# Side-chain changes in a minibinder against a Lachnospiraceae helix-turn-helix regulator

Target sequence: MFIIVEYSAICKVIENPIIKYRTRMKEVIHLFTYAPLWQTLKDKGISQYELIKTYHISTETLDALRKNKSVTMNTLHDICVILDCPIEAVVKIEKGDQ

Starting binder sequence: NIRRRRRRMMKDRLDRQLDALLDRLEDSEEATDLVNRAMKLMVRADEVEDDDEADRLLDEVDEIREVLEENVEPFLAAAAQ

The predicted pose of the binder on its target:
């Protein structure tokens, strides 16, 4: 059975310079932020619990948003509809220090 | 009934307190993970029919809230490392 040997080989590939560089890029460069989302919630008086209970956003989705992880475009659409706001009130694309 | 009304008032209070804690602790992944757990417990408390279980779940949420409020500075200090 091949998996144990290939698991070891896969671990070495993951640690090669290209994989390390890509991982370091994600940790250093923020592609986007949901910082606007949290301000929009405050401005509209909507709590994060209310998003879960009233609007049925999963706790997993909220956790991903707090950690600035990627969510689906459908999720972003639903948030904009719930908050009656444009996408710019939910997410900001980071272009680096330009 | 009185228990259900009391729980609703407690949930409203906890909702506001957890929301304020999220604002203060947004840089702490450890703290926001605890808030996420507290929110899951609040959802479960709305789903259970047993008053004793619902009350116990909200008591657990309040315990999490207390830990967060008493340890804001330690959480932030750890996140800055």
């Amino acid at each position: 059975m091949f998996i144990i040997v290939e698991y070891s080989a896969i671990c070495k590939v993951i640690e090669n310079p290209i994989i390390k560089y890509r991982t370091r890029m994600k940790e250093v460069i923020h592609l986007f932020t949901y910082a606007p989302l949290w301000q929009t919630l405050k401005d509209k008086g909507i709590s994060q619990y209310e998003l879960i209970k009233t609007y049925h956003i999963s706790t997993e989705t909220l956790d991903a948003l707090r950690k600035n992880k990627s969510v689906t475009m459908n999720t972003l659409h639903d948030i904009c509809v719930i908050l009656d706001c444009p996408i710019e009130a939910v997410v900001k694309i980071e272009k680096g220090d330009q | 009934n009185i228990r259900r009304r009391r729980r609703r008032m407690m949930k409203d209070r906890l909702d506001r307190q957890l929301d304020a804690l999220l604002d203060r602790l947004e840089d702490s992944e450890e703290a926001t993970d605890l808030v996420n757990r507290a929110m899951k417990l609040m959802v479960r408390a709305d789903e259970v029919e047993d008053d004793d279980e619902a009350d116990r779940l909200l008591d657990e949420v309040d315990e999490i809230r207390e830990v967060l409020e008493e340890n804001v500075e330690p959480f932030l200090a750890a996140a800055a490392q």

The target is a helix-turn-helix transcriptional regulator from Lachnospiraceae, and the binder is an 81-residue minibinder. All structures and binding effects described here are computed predictions, not laboratory measurements.

The binder's first two helices meet a largely helical site. One part of it comprises target Ser47, Gln48, Tyr49, Ile52 and Lys53. Here binder Asp15 hydrogen-bonds to target Ser47 and lies against Tyr49, while binder Met39 rests on target Gln48, Tyr49 and Ile52. Another, more highly charged part comprises target Thr59, Glu60, Asp63, Arg66 and Lys67, and faces the binder's second helix. Target Lys42 meets the first helix.

Each mutant is built on and compared with the current lead, the best design so far, which is initially the starting design.

## Polar contacts of the second helix

Versus the current lead, p.Asp46Ala is predicted to bind worse. Binder Asp46 hydrogen-bonds to target Tyr49 and forms a salt bridge with target Lys53. The methyl side chain of alanine can do neither, which probably explains the loss, although the mutant cannot be placed reliably on the target. The change is discarded.

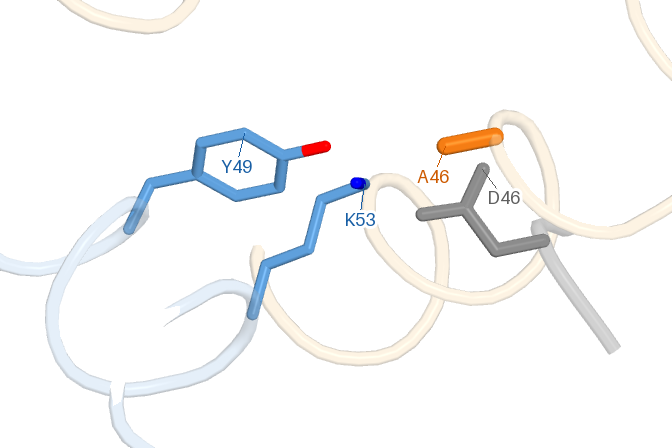
The p.Asp46Ala change, with the old side chain in gray, the new one in orange, and target Tyr49 and Lys53 in blue. These views use one predicted model apiece and draw its polar contacts as dashes; the description keeps to bonds found in a majority of the models.

For binding to the target, p.Asn36Gln is predicted to be harmful. Binder Asn36 hydrogen-bonds to target Arg66. Glutamine carries the same amide one methylene farther out, so the extra reach may fit poorly. The mutant's binding geometry is uncertain, and asparagine stays.

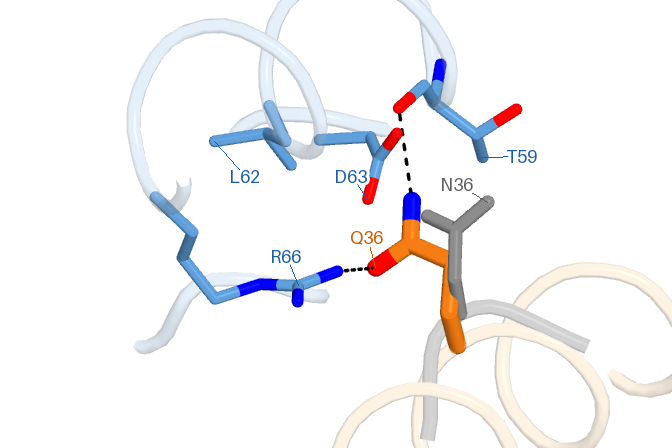
The p.Asn36Gln change with target Thr59, Leu62, Asp63 and Arg66.

## Around target Lys42 and Ser47 to Tyr49

The mutant combining p.Asp23Glu and p.Met42Leu is compared with the current lead, and its predicted binding is far worse. In the lead, first-helix Asp23 forms a salt bridge with target Lys42, and second-helix Met42 lies against target Tyr49. Glutamate keeps the charge but adds length, while leucine stays hydrophobic but adds a branch. No dependable complex emerges, and neither change can be blamed alone. Both are dropped.

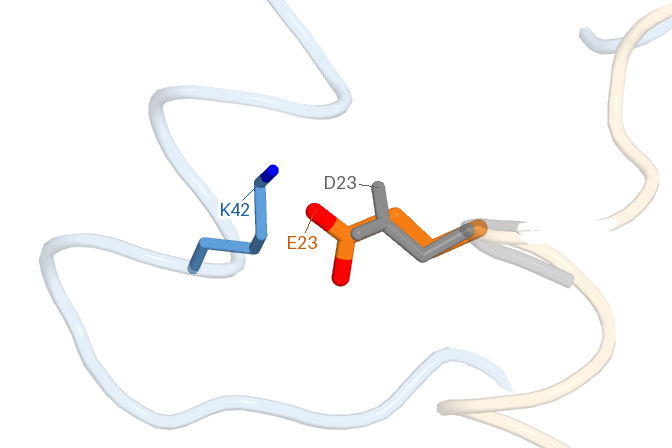
The p.Asp23Glu change near target Lys42, with the mutant overlaid on the lead's pose.

Relative to the current lead, p.Asp19Gly is expected to bind far worse. Binder Asp19, in the first helix, rests against target Ser47. Glycine removes that side chain and tends to destabilize helices. Either effect could contribute, but the mutant's placement is too uncertain to tell, and it is rejected.

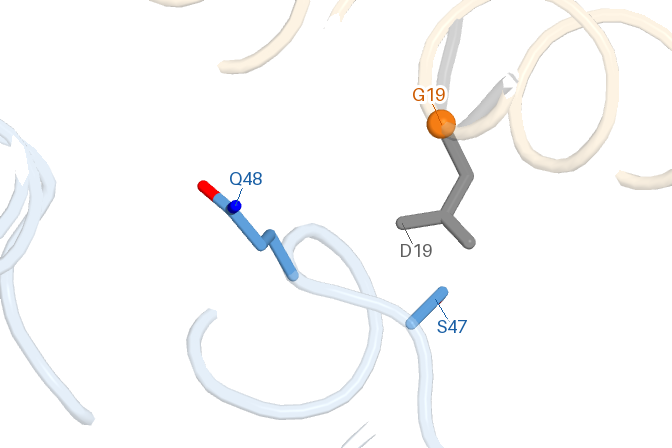
The p.Asp19Gly change near target Ser47 and Gln48, overlaid on the lead's pose.

For modelled binding, p.Leu22Thr is very harmful. Binder Leu22, about a turn farther along, sits against target Gln48. Threonine is shorter, more polar and less suited to a helix, so it may cover that surface poorly. Its contacts cannot be established, and the lead stands.

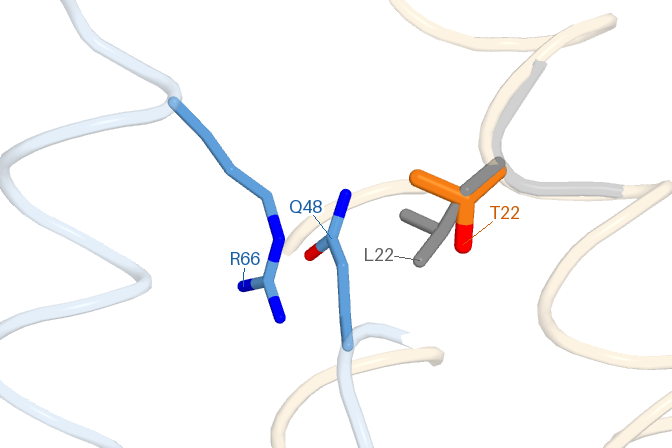
The p.Leu22Thr change near target Gln48 and Arg66, overlaid on the lead's pose.

The p.Leu22Glu mutant is assessed against the current lead, and its computed binding is far worse. It too lacks a well-defined position on the target. Glutamate suits helices, so the simplest inference covering both replacements is that leucine's nonpolar bulk beside target Gln48 matters. Leucine is retained.

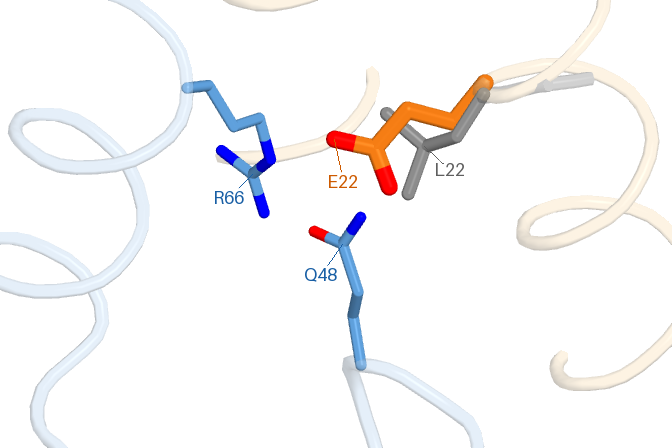
The p.Leu22Glu change near target Gln48 and Arg66, overlaid on the lead's pose.

## The acidic residues facing target Lys53 and Lys42

Versus the current lead, p.Asp46Glu is predicted to bind worse. The binder keeps a carboxylate, but on a longer side chain that may be less well placed for target Tyr49 and Lys53. The modelled complex is too uncertain to confirm this, and the change is set aside.

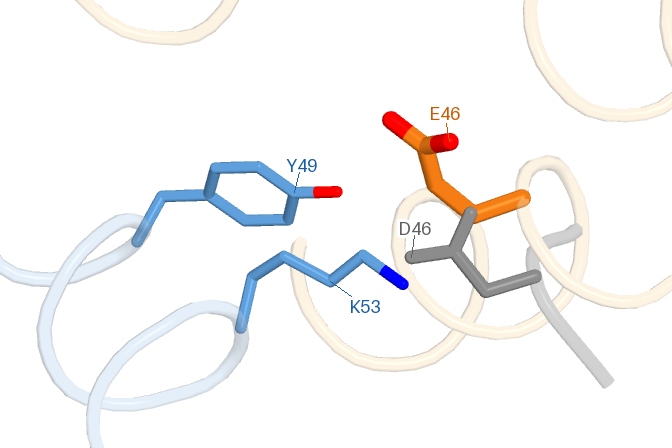
The p.Asp46Glu change with target Tyr49 and Lys53.

For binding to the target, p.Asp23Asn is expected to be detrimental. Asparagine is close to aspartate in size but neutral, so it cannot keep the salt bridge to target Lys42. This suggests that the charge is useful in this lead, although the mutant's contacts are unresolved. It is not kept.

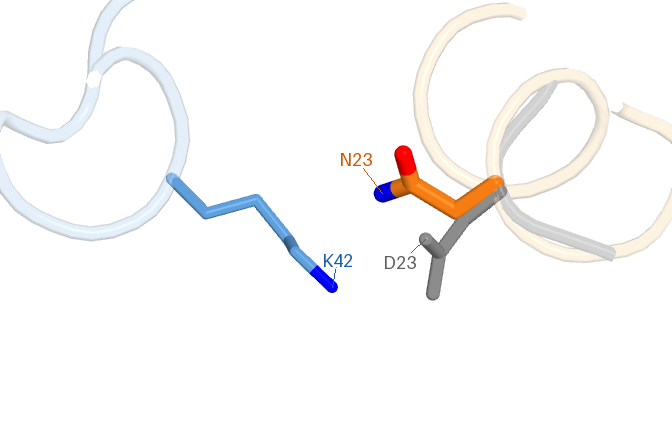
The p.Asp23Asn change near target Lys42, overlaid on the lead's pose.

When p.Asp23Ser is set against the current lead, its predicted binding is judged worse. Serine is smaller and likewise offers target Lys42 no countercharge. No reliable arrangement is found, but the result fits the same inference, and aspartate remains.

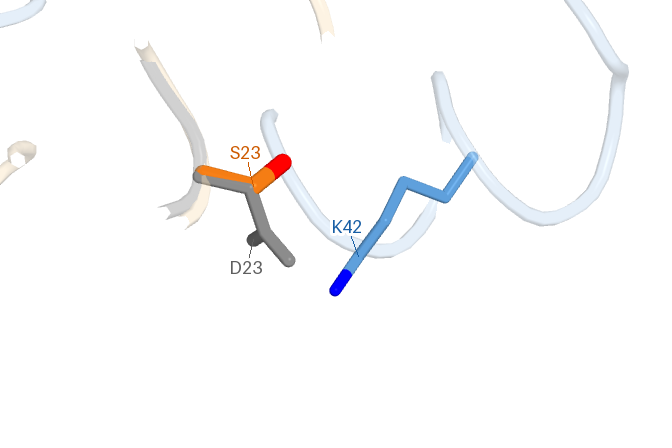
The p.Asp23Ser change near target Lys42, overlaid on the lead's pose.

Compared with the current lead, p.Leu22Lys together with p.Asp23Glu is predicted to bind far worse. The pair puts a charge in place of the leucine beside target Gln48 and lengthens the acid facing target Lys42. The loss agrees with the other replacements of binder Leu22, but the complex is poorly defined and the effects cannot be separated. Neither change is adopted.

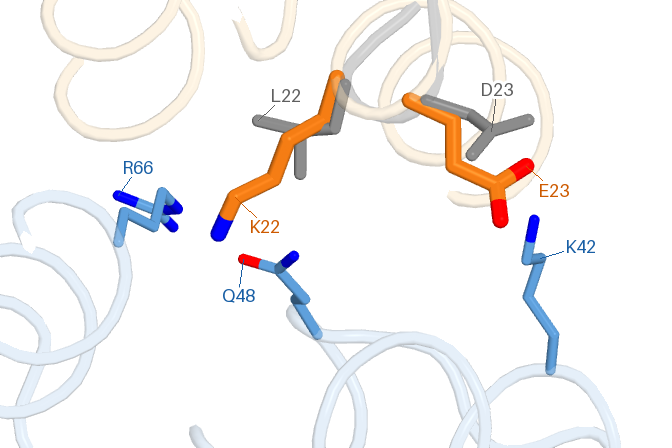
The p.Leu22Lys and p.Asp23Glu changes near target Lys42, Gln48 and Arg66, overlaid on the lead's pose.

## The surface of target Tyr49, Ile52 and Lys53

For binding to the target, p.Val43Leu is predicted to be beneficial. Binder Val43, in the second helix, only grazes target Tyr49 and Ile52. Leucine reaches farther and settles against Ile52, and the binder backbone at both Leu43 and Met42 gains hydrogen bonding to target Tyr49. The larger hydrophobic side chain plausibly fills space that valine leaves open. This mutant becomes the current lead.

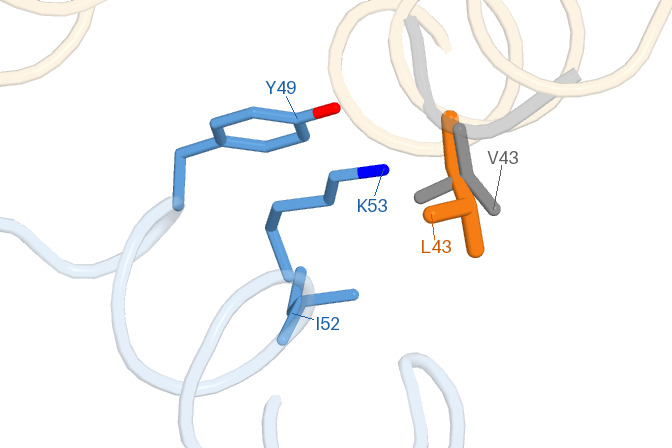
The p.Val43Leu change with target Tyr49, Ile52 and Lys53.

The p.Asp46Glu change is assessed again, now on the Leu43 lead, and its modelled binding is worse. Like aspartate, glutamate hydrogen-bonds to target Tyr49 and lies against target Lys53 in a salt bridge. The contacts therefore do not explain the loss, though ordering a more flexible side chain may carry a cost. The lead is unchanged.

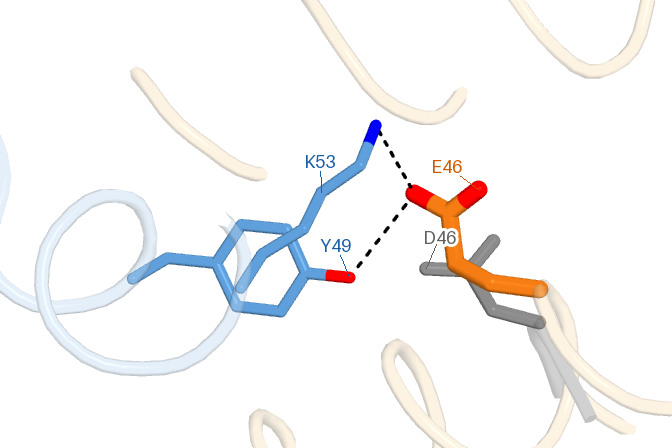
The p.Asp46Glu change beside target Tyr49 and Lys53.

Versus the current lead, p.Asp46Val is expected to bind far worse. Valine cannot reproduce aspartate's polar interactions with target Tyr49 and Lys53, and its branching next to the backbone is unfavorable in a helix. Both may contribute, though the mutant has no trustworthy binding geometry. Aspartate is kept, having outperformed alanine, glutamate and valine.

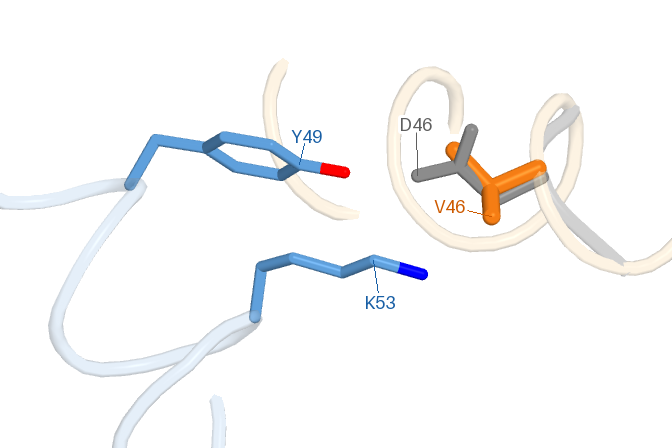
The p.Asp46Val change near target Tyr49 and Lys53, overlaid on the lead's pose.

## Along the binder's contacting helices

For computed binding, p.Lys40Thr is harmful. Binder Lys40, in the second helix, lies along target Thr59 and forms a salt bridge with target Glu60. The short, neutral threonine loses the bridge and only brushes Thr59. A new hydrogen bond from binder Asn36 to target Asp63 apparently does not compensate, and lysine stays.

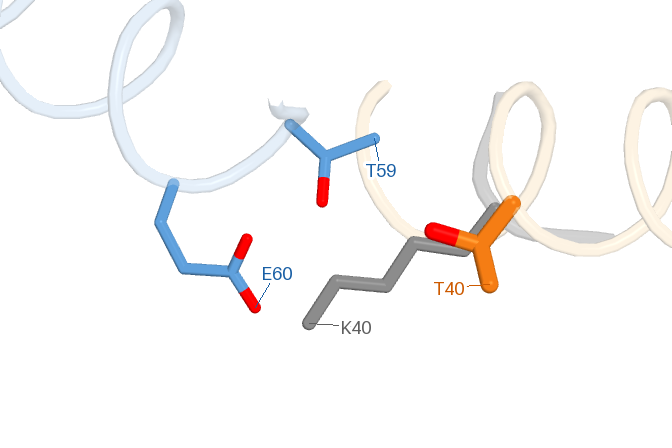
The p.Lys40Thr change with target Thr59 and Glu60.

The mutant carrying p.Glu29Asp and p.Leu43Val is compared with the current lead, and its predicted binding is worse. Binder Glu29, early in the second helix, rests against target Lys67 in a salt bridge, whereas the shorter aspartate holds no consistent contact. Binder Val43 again only skims target Tyr49 and Ile52. Hydrogen bonds are also lost between binder Asp19 and the target Gln48 backbone, and between the binder Met42 backbone and target Tyr49. Undoing the earlier leucine gain probably contributes, while the share of p.Glu29Asp is not isolated. Both changes are discarded.

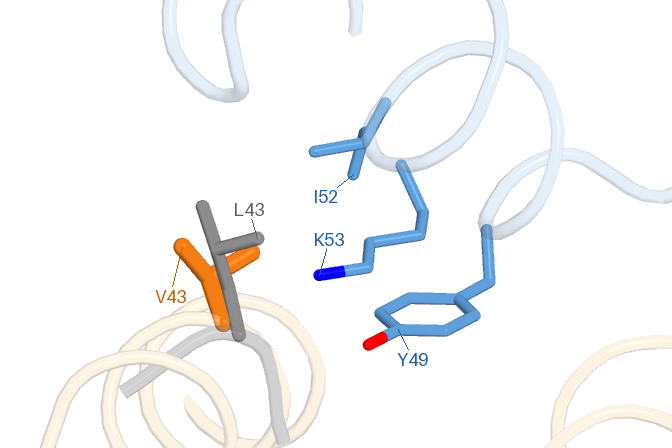
The p.Leu43Val change with target Tyr49, Ile52 and Lys53.

Relative to the current lead, p.Lys11Val is predicted to bind far better. Binder Lys11, in the first helix, has no persistent contact with the target. Valine makes only glancing contact with target Tyr49, and the salt bridge from binder Asp46 to target Lys53 is lost, so the contacts do not account for so large a gain. One possibility is that removing a positive charge from a very basic stretch of the binder eases repulsion. The mutant, carrying Val11 and Leu43, becomes the current lead.

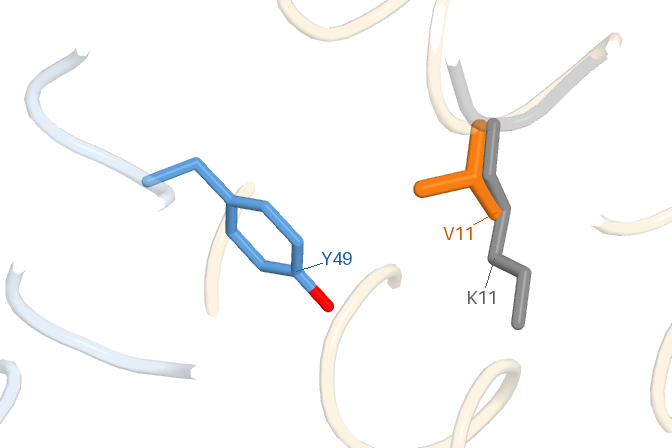
The p.Lys11Val change with target Tyr49.

## Around target Asp63, Arg66 and Lys67

For binding to the target, p.Asp33Ser is predicted to be unfavorable. Binder Asp33, in the second helix, forms a salt bridge with target Lys67 but sits near the like charge of target Asp63. Serine removes both attraction and repulsion and scarcely reaches either residue. The attraction seems to be worth more, since the mutant falls behind even though binder Asp46 regains its bridge to target Lys53. The change is dropped.

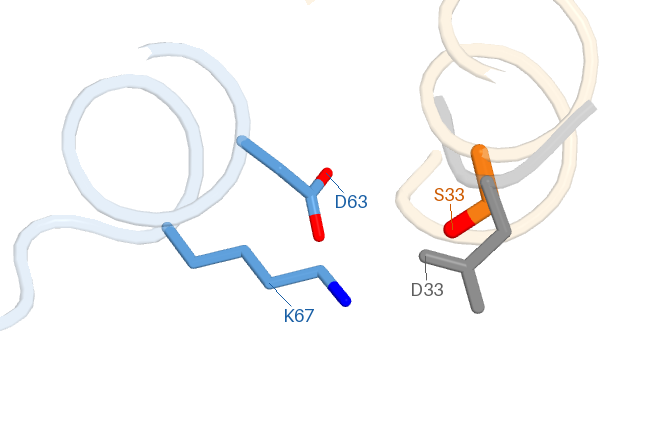
The p.Asp33Ser change with target Asp63 and Lys67.

The p.Asn36Glu mutant is weighed against the current lead, and its computed binding is worse. In this lead, binder Asn36 touches target Asp63 and hydrogen-bonds to target Arg66. Glutamate loses that bond and lies against target Thr59 and Asp63, bringing negative charges together. As with glutamine, the side chain may be too long to engage Arg66 well. It is not carried forward.

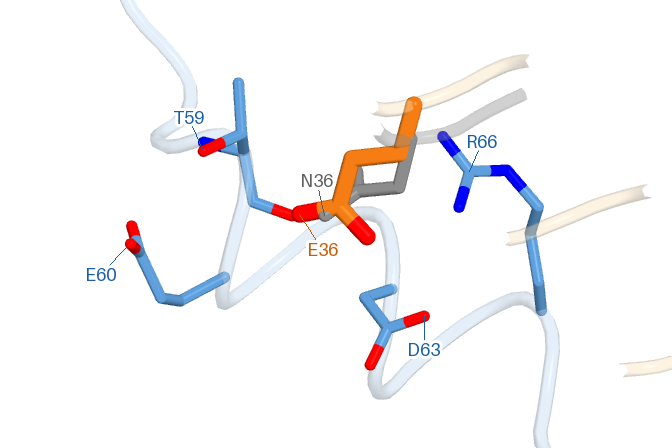
The p.Asn36Glu change with target Thr59, Glu60, Asp63 and Arg66.

Versus the current lead, p.Glu26Met together with p.Asn36Asp is predicted to bind better. Binder Glu26, in the loop between the first two helices, has no lasting target contact, whereas methionine lies against target Trp38 and Arg66. Its flexible, nonpolar chain suits an aromatic ring and an arginine's aliphatic stem. Binder Asp36 keeps asparagine's length and replaces the hydrogen bond to target Arg66 with a salt bridge, though it sits near the negative target Asp63.

Elsewhere, binder Leu43 gains packing against target Tyr49, and binder Asp46 recovers its bridge to target Lys53. Binder Asp23 loses its bridge to target Lys42, and binder Met42 and Leu43 lose their backbone hydrogen bonds to target Tyr49. Neither change is tested alone, so the gain belongs to the pair, and both are kept.

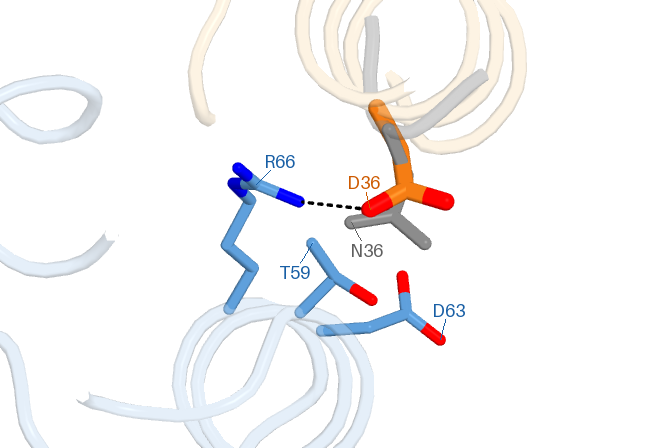
The p.Asn36Asp change with target Thr59, Asp63 and Arg66.

## The whole interface

The best design overall carries p.Lys11Val, p.Glu26Met, p.Asn36Asp and p.Val43Leu. It is predicted to bind far better than the starting design, and its interface is modelled with confidence.

Final binder sequence: NIRRRRRRMMVDRLDRQLDALLDRLMDSEEATDLVDRAMKLMLRADEVEDDDEADRLLDEVDEIREVLEENVEPFLAAAAQ

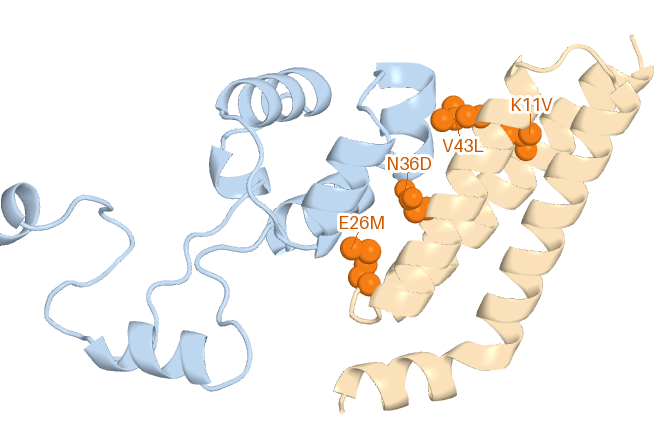
The final complex, with the target in pale blue, the binder in pale orange, and side chains that differ from the start as orange spheres.

The predictions favor a binder that covers target Gln48, Tyr49 and Ile52 with nonpolar side chains, here binder Leu22, Met39, Met42 and Leu43, flanked by binder Asp15 and Asp19 at target Ser47. The roles of Asp15 and Met39 rest on modelled contacts alone. Leucine is favored over valine at binder position 43, and valine strongly over lysine at position 11, for reasons that remain unclear.

Around this patch, the predictions favor acids of matching length opposite the target's basic residues: binder Asp46 at target Lys53, and binder Asp33 and probably Glu29 at target Lys67. They also favor binder Lys40 along target Thr59 and, as a pair, binder Met26 against target Trp38 and Arg66 with binder Asp36 facing that arginine.

In the binder, they argue against glycine at position 19, polar or charged residues at 22, serine at 33, the longer glutamine or glutamate at 36, threonine at 40, and alanine, valine or glutamate at 46. Neutral replacements for binder Asp23 are also disfavored in the starting design, although its salt bridge is absent from the final one.